Antibody variants against a DUF4162 domain-containing protein

The target is a DUF4162 domain-containing protein from Ktedonobacter sp., possibly one domain of a longer chain: MRSSSRWEVEAANPEQVCRLLAQVPILRSVTIEQGLVVIDAPHIRGRDLIHYLAQNNIWPESVRRGEEDLEHIFLRLTDKEAGL

The starting design is an antibody Fv, its heavy (H:) and light (L:) chains each numbered sequentially from their first residue: VH: EVQLVQSGAELKKPGESLKISCKASGYFKTREFIVWVRQMPGEGLEWMGSILVSTSKTRYSLSFEGRVTFSVDKSTTTAYLQWSSLKVSDSAIYYCAREGVPESDDDDDNPWGQGTLVTVSS VL: DIVMTQSPSSLSASVGDRVTITCRASQSVSSFLNWYQQKPGKAPKVLIYAADNLESGIPSRFSGSGSGSHFTLTISSLQPEDFATYYCQEIFNPKKYTFGQGTKVEIK

Predicted starting complex, target first:
């Protein structure tokens, strides 16, 4: 599979971070999974994400590149094939 | 391919209200922004703000906050730009555009509408 | 507000020329920058998003580079249909995404 485009952000207020990032048009998706902000962003580096968060006065506990699992990849592929 | 078709040219007087439309030819995508851009005669482009279609959450440029309202009607796949009280300085061409990262090769580009000319004169 | 300054404001070029347009931000915008093309009487269209990602359907003679506060749009071999005005736009400041003032590319 292709390189992971998944980013995981640990922050004190995940809902606030998600709301901020939800309006950034170069992010493919932004969700909360088990209290963790999960971002799909194939075209940015971790430093870009950190800089954007800091510029908006968000100081996360951690920012890390995640790994996509096969289940998430499979769901994306089947959703595309369904033509929805 | 998706097209954005904007409502026709408007001739208005100062103080009048106006609502212009931007209709998408297909359904809105899951994560889709409709952006509004102003171009004053003979000038460059000016970002007015955006609306995230899925939540109707709006962001307005500081230059336009309080002066315009964005909205979306998902059932008709139409976005709207609205003024409560027009000024002569609102005379311009107004574009809508779709914005977002493509999710697949089948996703189309980020099209722009053809523009709506708004003329405000007393 | 972030000030976006394009250079040059206009240029004259011949078909086949390599054209370089620069865009400077008054503060870092990371890679959060788009490039647009607008022909007279037409709506703009996006060429490049997030500094260097070519939009679908845009010819490969267009390329973008840069990050932080200095960005470049390059047309490797200018074609007749490329005579237009080009704009950069930062998409970093959520209170106001600012366009550059534009660069007009004219036939020599």
């Amino acid at each position: 599979m292709r390189s992971s485009s998944r980013w995981e952000v640990e922050a004190a207020n995940p809902e606030q971070v998600c709301r901020l990032l939800a309006q950034v048009p170069i992010l493919r998706s932004v969700t909360i999974e088990q209290g963790l902000v999960v971002i799909d962003a194939p075209h940015i580096r971790g430093r870009d994400l950190i800089h954007y968060l800091a510029q908006n006065n968000i100081w996360p506990e951690s920012v890390r590149r995640g790994e996509e699992d096969l289940e998430h990849i499979f769901l994306r592929l089947t959703d595309k094939e369904a033509g929805l | 391919e998706v097209q954005l078709v904007q409502s026709g040219a408007e001739l208005k007087k100062p103080g009048e209200s106006l609502k212009i439309s931007c209709k998408a030819s297909g359904y809105f995508k899951t994560r889709e922004f409709i952006v509004w851009v102003r171009q004053m005669p003979g000038e460059g482009l000016e970002w007015m703000g955006s609306i995230l279609v899925s939540t109707s959450k709006t962001r307005y440029s500081l230059s336009f906050e309080g002066r315009v309202t964005f909205s979306v009607d998902k059932s008709t796949t139409t976005a709207y730009l609205q003024w409560s009280s027009l000024k002569v300085s609102d005379s311009a061409i107004y574009y809508c555009a779709r914005e977002g990262v493509p999710e697949s090769d089948d996703d189309d580009d980020n099209p722009w509408g053809q523009g709506t000319l708004v003329t405000v004169s007393s | 507000d972030i000030v976006m300054t394009q250079s040059p404001s206009s240029l004259s070029a011949s078909v086949g020329d390599r054209v370089t347009i620069t865009c400077r931000a008054s503060q870092s915008v990371s890679s959060f920058l788009n490039w647009y093309q607008q022909k007279p009487g037409k709506a703009p269209k996006v060429l490049i998003y997030a500094a260097d990602n070519l939009e679908s359907g845009i010819p490969s003679r267009f390329s973008g580079s840069g990050s932080g506060s200095h960005f470049t749009l390059t047309i490797s071999s200018l074609q007749p249909e490329d005579f237009a005005t080009y704009y950069c736009q930062e998409i970093f400041n959520p209170k106001k995404y600012t366009f550059g003032q534009g660069t007009k590319v004219e036939i020599k």

Every structure and every outcome below is computed; none of these antibodies has been made or tested, so all effects on binding are predictions.

The first variant changes two light-chain aromatics, L:F32→I/L:F92→Y, in CDR-L1 and CDR-L3. It underperforms the starting design in silico, so the starting design remains the working design. L:F32 lies against target V24, I26, D48 and Y52, but isoleucine keeps only I26. L:F92 covers target H51, Y52 and Q55; tyrosine holds Q55 alone, now with a hydrogen bond as well. The likely cost is lost aromatic and nonpolar contact, though the pair doesn't show which mutation matters more.

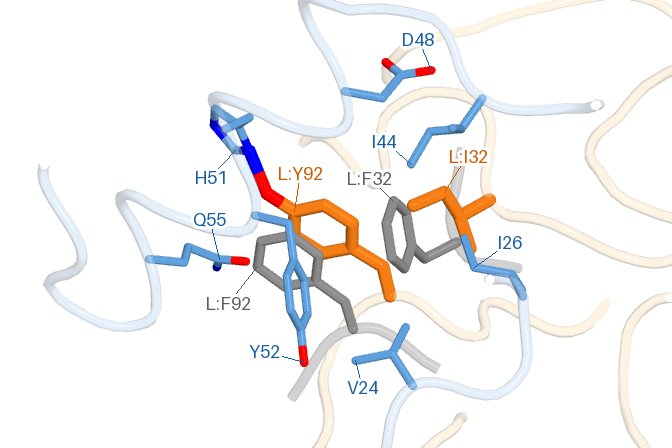
Close-up of L:F32→I/L:F92→Y, with old side chains gray, new ones orange and target residues blue, among them I26, D48, Y52 and Q55. Throughout, dashed lines are the polar contacts of just the one model drawn; the description keeps to bonds found in a majority of the models.

The second variant is H:F33→Y/L:S30→R, one mutation in CDR-H1 and one in CDR-L1. Its predicted binding is much weaker, and the working design stands. H:F33 sits against target Q23, V24 and P25, while L:S30 touches target D48 and hydrogen-bonds to H51. The variant's placement on the target is too uncertain for its new contacts to be read. Tyrosine adds a polar hydroxyl to a ring in a partly nonpolar spot, and arginine adds bulk and charge; either could be the problem.

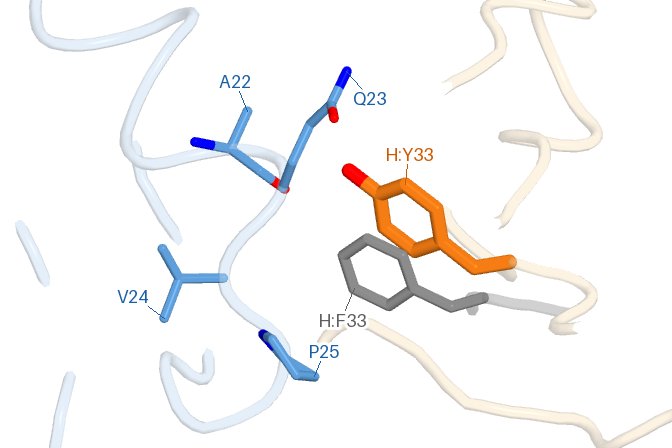
Close-up of H:F33→Y, the variant laid onto the earlier design's pose, near target A22, Q23, V24 and P25.

Next comes a CDR-L3 pair, L:I91→W/L:F92→T. It is expected to be a far weaker binder than the working design, which is kept. In that design L:I91 rests on target I26, and its neighbor L:F92 spans target H51, Y52 and Q55. Again the pose is unreliable, so nothing can be said about what the new residues touch. One mutation enlarges a side chain and the other removes an aromatic ring, so a plausible reading is that the pair upsets the local fit, with the blame unassigned.

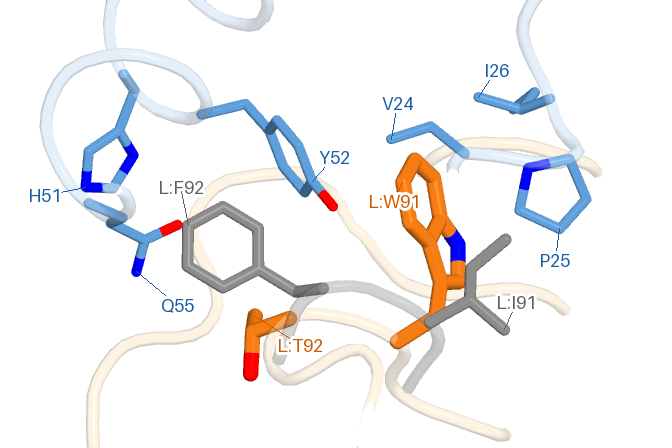
Close-up of L:I91→W/L:F92→T beside target I26, H51, Y52 and Q55.

A single mutation in CDR-L3 follows: L:Y97→L. It is predicted to be harmful, and the working design does not change. L:Y97 lies against target P25, whereas leucine finds no lasting contact with the target. Two other residues pick up contacts, H:V101 with target H43 and L:Y49 with target I26, but they don't make up the difference. Because this mutation stands alone, the loss belongs to it. The inference is that leucine, smaller and without an aromatic ring, cannot replace tyrosine here.

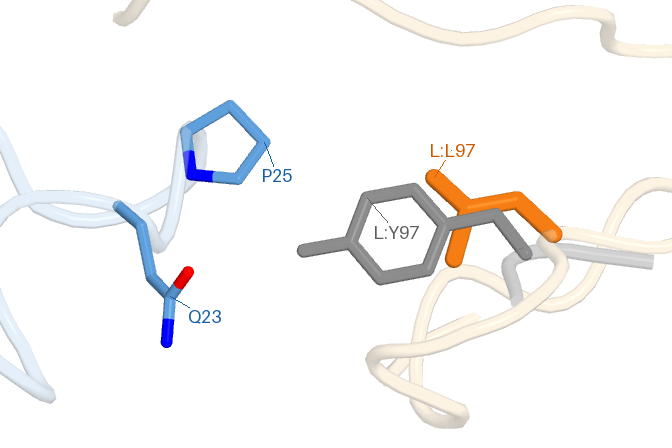
Close-up of L:Y97→L near target Q23 and P25.

The variant H:L52→Y/L:N53→L alters CDR-H2 and CDR-L2. In silico it falls far below the working design and is not carried forward. H:L52 only grazes target A22, but L:N53 both hydrogen-bonds to target H43 and lies against it. The new contacts cannot be trusted, because the complex is not placed with confidence. Leucine cannot make the side-chain hydrogen bond that asparagine makes, which may explain part of the drop; the larger tyrosine may account for the rest.

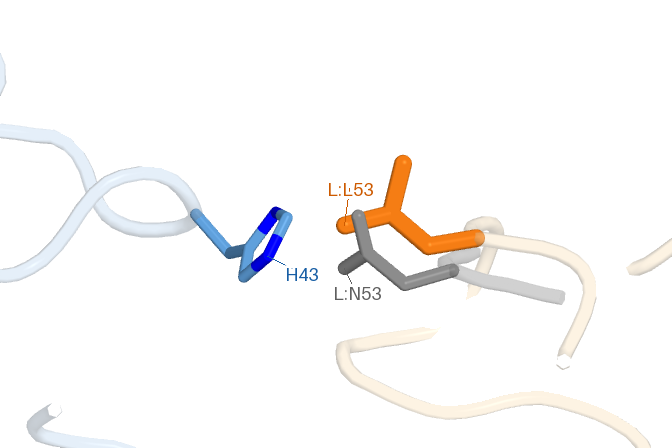
Close-up of L:N53→L, the variant laid onto the earlier design's pose, near target H43.

Two heavy-chain mutations come together in H:R59→Y/H:D109→T, in CDR-H2 and CDR-H3. This variant outperforms the working design in silico and replaces it. H:R59 hydrogen-bonds to both the side chain and the backbone of target Q23 and lies against it. Tyrosine keeps only the packing. H:D109 has no lasting target contact before or after. Fewer hydrogen bonds with a better outcome is not what the contacts alone would suggest. An uncharged aromatic may cost less to bury than arginine, but the threonine could also contribute.

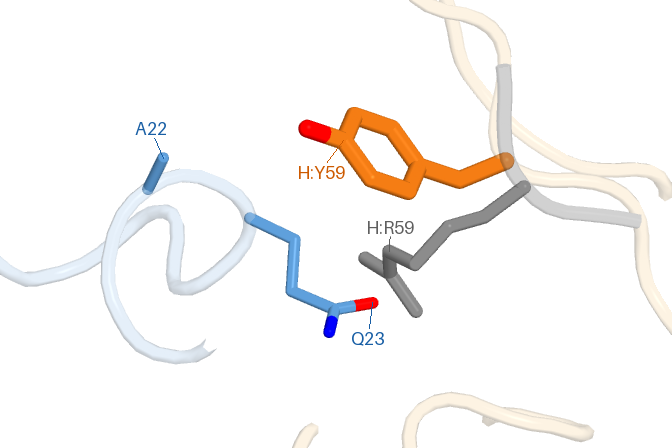
Close-up of H:R59→Y beside target A22 and Q23.

The variant H:Y59→R/L:D52→S puts arginine back in CDR-H2 and adds a serine in CDR-L2. Its predicted binding is weaker, so tyrosine stays at H:59 in the working design. The arginine regains a hydrogen bond to the side chain of target Q23 and still packs there. L:D52 has no steady contact with the target, and neither does serine. The result agrees with the idea that arginine's charge costs more than its hydrogen bond returns, but the light-chain mutation keeps this from being a clean test.

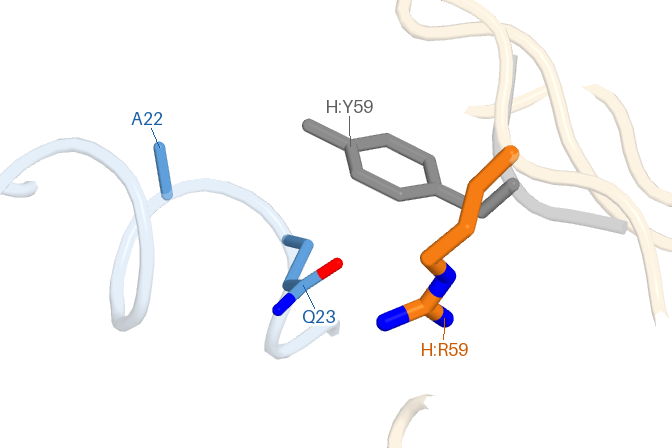
Close-up of H:Y59→R beside target A22 and Q23.

Now the light chain changes at a framework position and in CDR-L2: L:Y49→D/L:N53→T. The variant is expected to be a much weaker binder, and the working design is retained. L:Y49 lies on target H43, which aspartate scarcely reaches, while threonine at L:53 still packs on that histidine. Elsewhere, L:A50 loses target I26, H:V101 gains P42 and L:S30 gains a hydrogen bond to D48. Placing a negative charge at L:49 may be the costly step, though the two mutations are not separated.

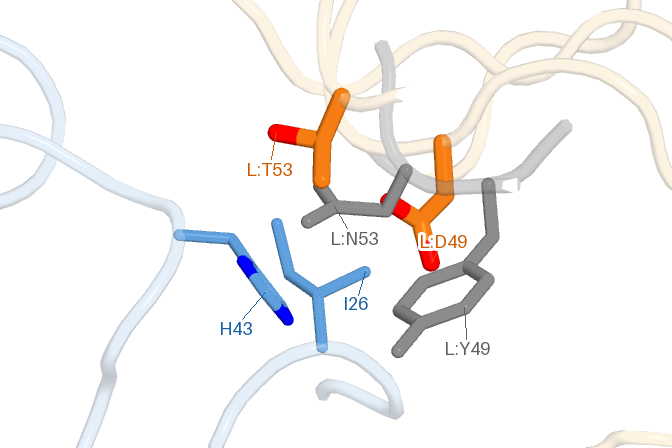
Close-up of L:Y49→D/L:N53→T near target I26 and H43.

H:F33→W/L:S28→Q pairs a larger aromatic in CDR-H1 with a longer polar side chain in CDR-L1. It underperforms the working design by a wide margin and is dropped. H:F33 touches target Q23 and P25; tryptophan keeps Q23 but loses P25. L:S28 hardly meets target H51, while glutamine packs on it. L:Y97 also gains a hydrogen bond to the backbone of Q23, and H:V101 loses R28. The gains do not offset the losses, perhaps because tryptophan is too big for the phenylalanine's place.

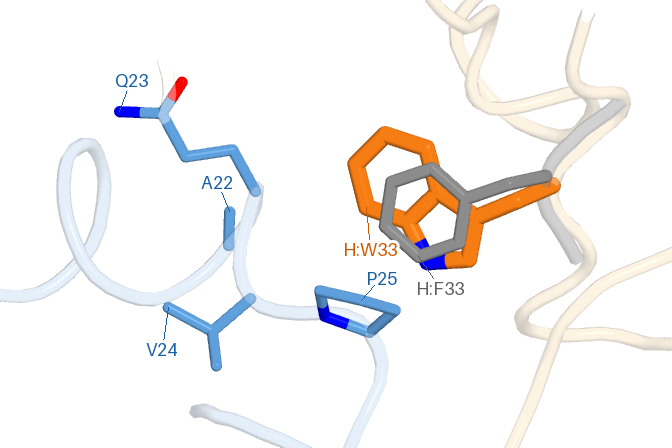
Close-up of H:F33→W near target A22, Q23, V24 and P25.

The variant H:R31→T/H:Y59→R touches CDR-H1 and CDR-H2. It is predicted to be very harmful, leaving the working design as it was. H:R31 reaches the target's backbone with its side chain, hydrogen-bonding at L21, A22, V24 and L27, and H:Y59 packs on target Q23. No dependable pose emerges for the variant. Threonine is too short to be likely to span that set of bonds, which offers one explanation, but the arginine at H:59 is a second possible cause.

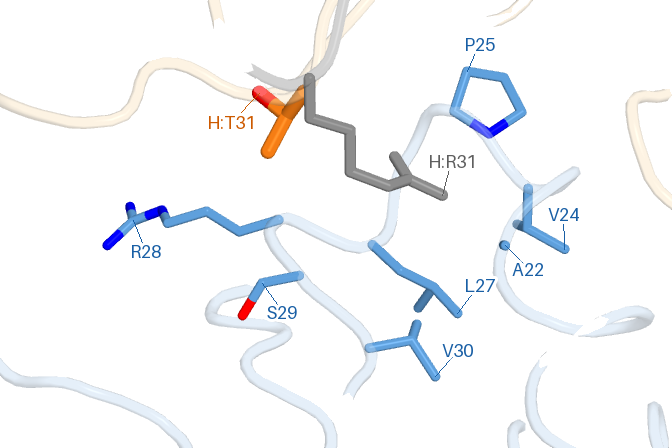
Close-up of H:R31→T near target A22, V24, L27 and R28.

A lone mutation in CDR-L3, L:P94→N, is tried. Predicted binding is stronger, and the variant becomes the working design. L:P94 only brushes target Q23, Y52 and N56. Asparagine hydrogen-bonds to target N56, and its backbone hydrogen-bonds to Q23. Nearby, L:Y97 also gains a hydrogen bond to Q23. With nothing else altered, the gain can be credited to this mutation. The contacts offer a ready reason: a polar side chain suits the polar residues on this helical part of the target better than proline does.

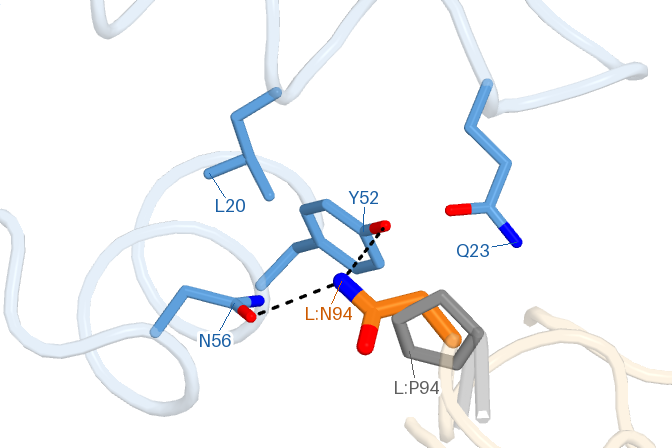
Close-up of L:P94→N beside target L20, Q23, Y52 and N56.

H:R31→V is a single mutation in CDR-H1. This variant is expected to bind far more weakly than the working design, which is kept. The side chain of H:R31 hydrogen-bonds to the backbone of target A22, V24 and L27; valine makes no steady contact at all. Neighbors shift too: H:F33 trades target P25 for A22, H:V101 trades I26 for S29, and H:P102 packs on R28 instead of bonding to it through its backbone. The simplest inference is that nonpolar valine cannot supply the lost hydrogen bonds.

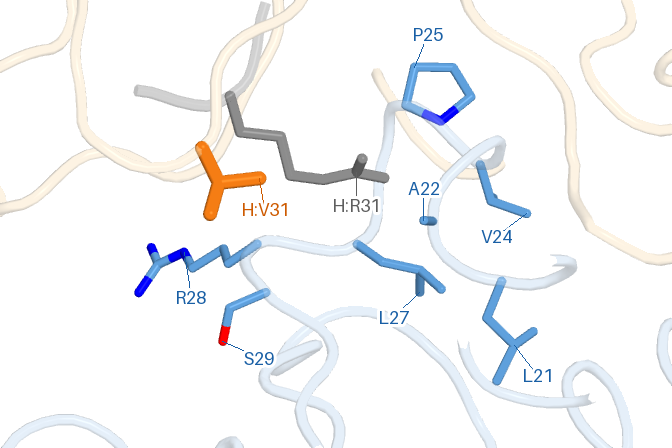
Close-up of H:R31→V near target A22, V24, L27 and R28.

The variant H:K29→R/L:Y49→T joins a CDR-H1 mutation to one in the light-chain framework. It outperforms the working design in silico and takes its place. H:K29 has no steady target contact, and arginine has none either. L:Y49 hydrogen-bonds to target H43 and packs on it, while threonine merely skims I26. H:V101 gains target L27 and L:A50 gains H43, but H:P102 loses its backbone hydrogen bond to R28. These mixed changes do not clearly explain the improvement, and neither mutation can claim it alone.

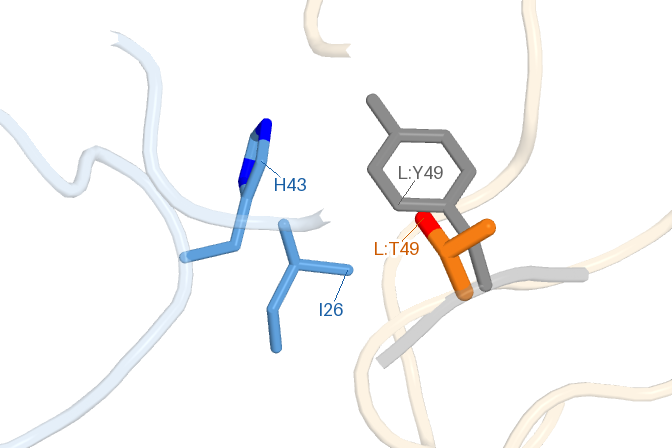
Close-up of L:Y49→T near target I26 and H43.

H:Y59→R/L:N94→P reverses two earlier changes, in CDR-H2 and CDR-L3. The pair is predicted to be harmful, so the working design keeps tyrosine and asparagine. Arginine recovers hydrogen bonds to the side chain and backbone of target Q23. Proline gives up the bonds that L:N94 makes to Q23 and N56, retaining only slight contact, while L:Y97 gains packing on P25. The lost polar contacts at L:94 fit the decline; arginine's charge may add to it, but the pair cannot apportion the effect.

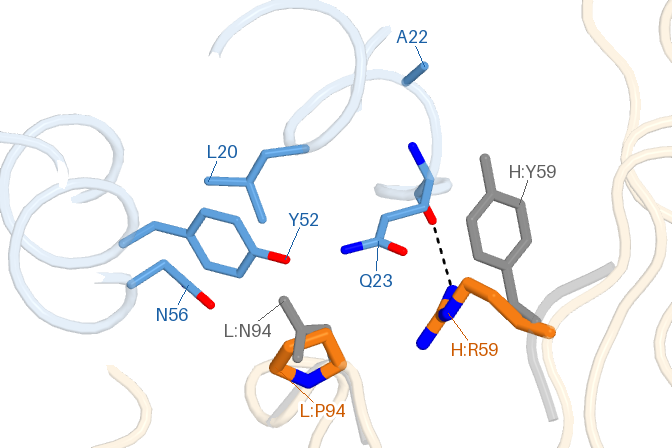
Close-up of H:Y59→R/L:N94→P near target Q23, Y52 and N56.

With H:S56→L, one CDR-H2 residue goes from small and polar to larger and nonpolar. The mutation is predicted to be harmless: the variant performs about as well as the working design, which is left unchanged. Neither serine nor leucine makes a steady contact with the target. That absence is probably why the swap matters so little.

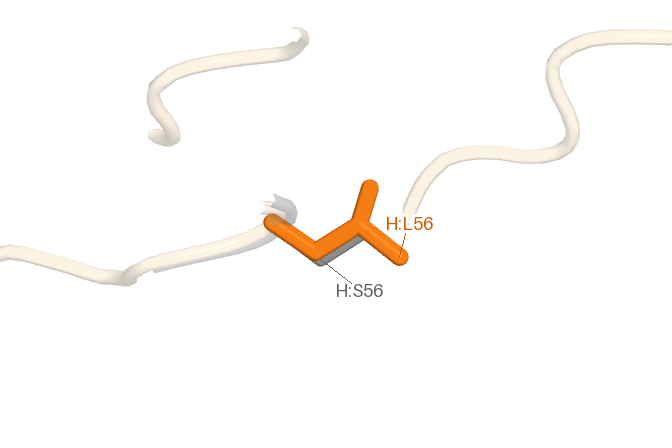
Close-up of H:S56→L, the old binder laid onto the new pose, with no target residue close enough to be drawn.

The variant L:S31→Y/L:F92→Q changes CDR-L1 and CDR-L3. Its predicted binding is much weaker than that of the working design, which carries on unaltered. L:S31 hydrogen-bonds to target D48, and L:F92 lies across H51, Y52 and Q55. The variant has no trustworthy pose, so its replacement contacts remain unknown. Losing the phenylalanine's ring and putting a bulky tyrosine where serine fits are both plausible causes, and the data do not divide them.

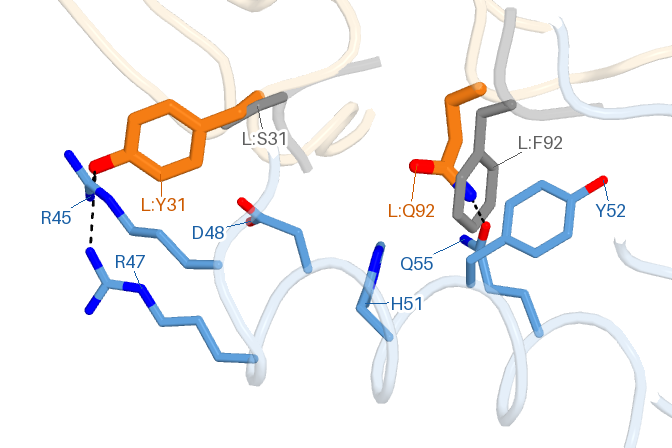
Close-up of L:S31→Y/L:F92→Q near target D48, H51, Y52 and Q55.

The best design overall is therefore the one that first carried H:K29→R/L:Y49→T, on top of H:R59→Y/H:D109→T and L:P94→N. It is predicted to bind far more strongly than the starting design, and its modelled interface is confident: VH: EVQLVQSGAELKKPGESLKISCKASGYFRTREFIVWVRQMPGEGLEWMGSILVSTSKTYYSLSFEGRVTFSVDKSTTTAYLQWSSLKVSDSAIYYCAREGVPESDDDDTNPWGQGTLVTVSS VL: DIVMTQSPSSLSASVGDRVTITCRASQSVSSFLNWYQQKPGKAPKVLITAADNLESGIPSRFSGSGSGSHFTLTISSLQPEDFATYYCQEIFNNKKYTFGQGTKVEIK

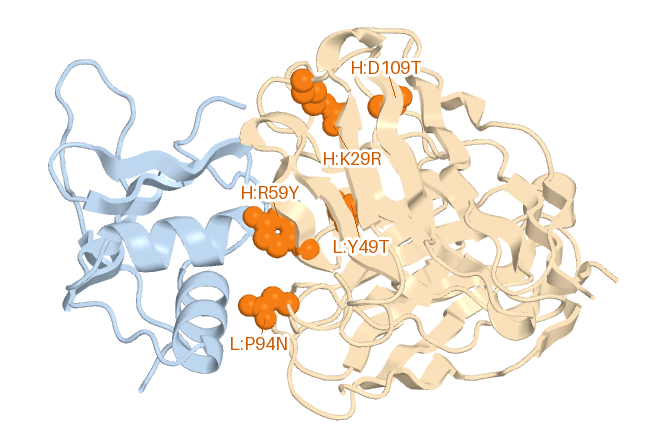
The whole final complex, with the target pale blue, the binder pale orange and the side chains that differ from the start shown as orange spheres.

What this target wants, as far as the predictions go, begins with H:R31. They favor a long side chain there that can hydrogen-bond to the target's backbone around A22, V24 and L27; valine alone is very costly, and threonine fares badly in a pair. At H:33 they favor phenylalanine over tyrosine or tryptophan, though both were tried only alongside other mutations.

In CDR-L3, an aromatic at L:97 is preferred to leucine, and asparagine at L:94 is preferred to proline, each shown by a single mutation. L:F92 looks valuable against target H51, Y52 and Q55: tyrosine, threonine and glutamine all appear in weaker variants, but always with a partner. The same doubt covers L:F32 and L:I91, where nonpolar side chains meet target I26.

At H:59, every comparison favors tyrosine over arginine, despite arginine's extra hydrogen bonds, yet never in isolation. Around target H43, the predictions tolerate threonine at L:49 but give no support to aspartate there, and they favor keeping asparagine at L:53. Small polar serines at L:30 and L:31, near target D48, also seem better left alone. H:56 appears free to vary, at least from serine to leucine.

The broad caution is against cutting the hydrogen bonds to the target's backbone, shrinking the aromatic contacts, or forcing bulk or charge into places that small or nonpolar residues already fill. A count of hydrogen bonds alone is a poor guide, as H:59 shows.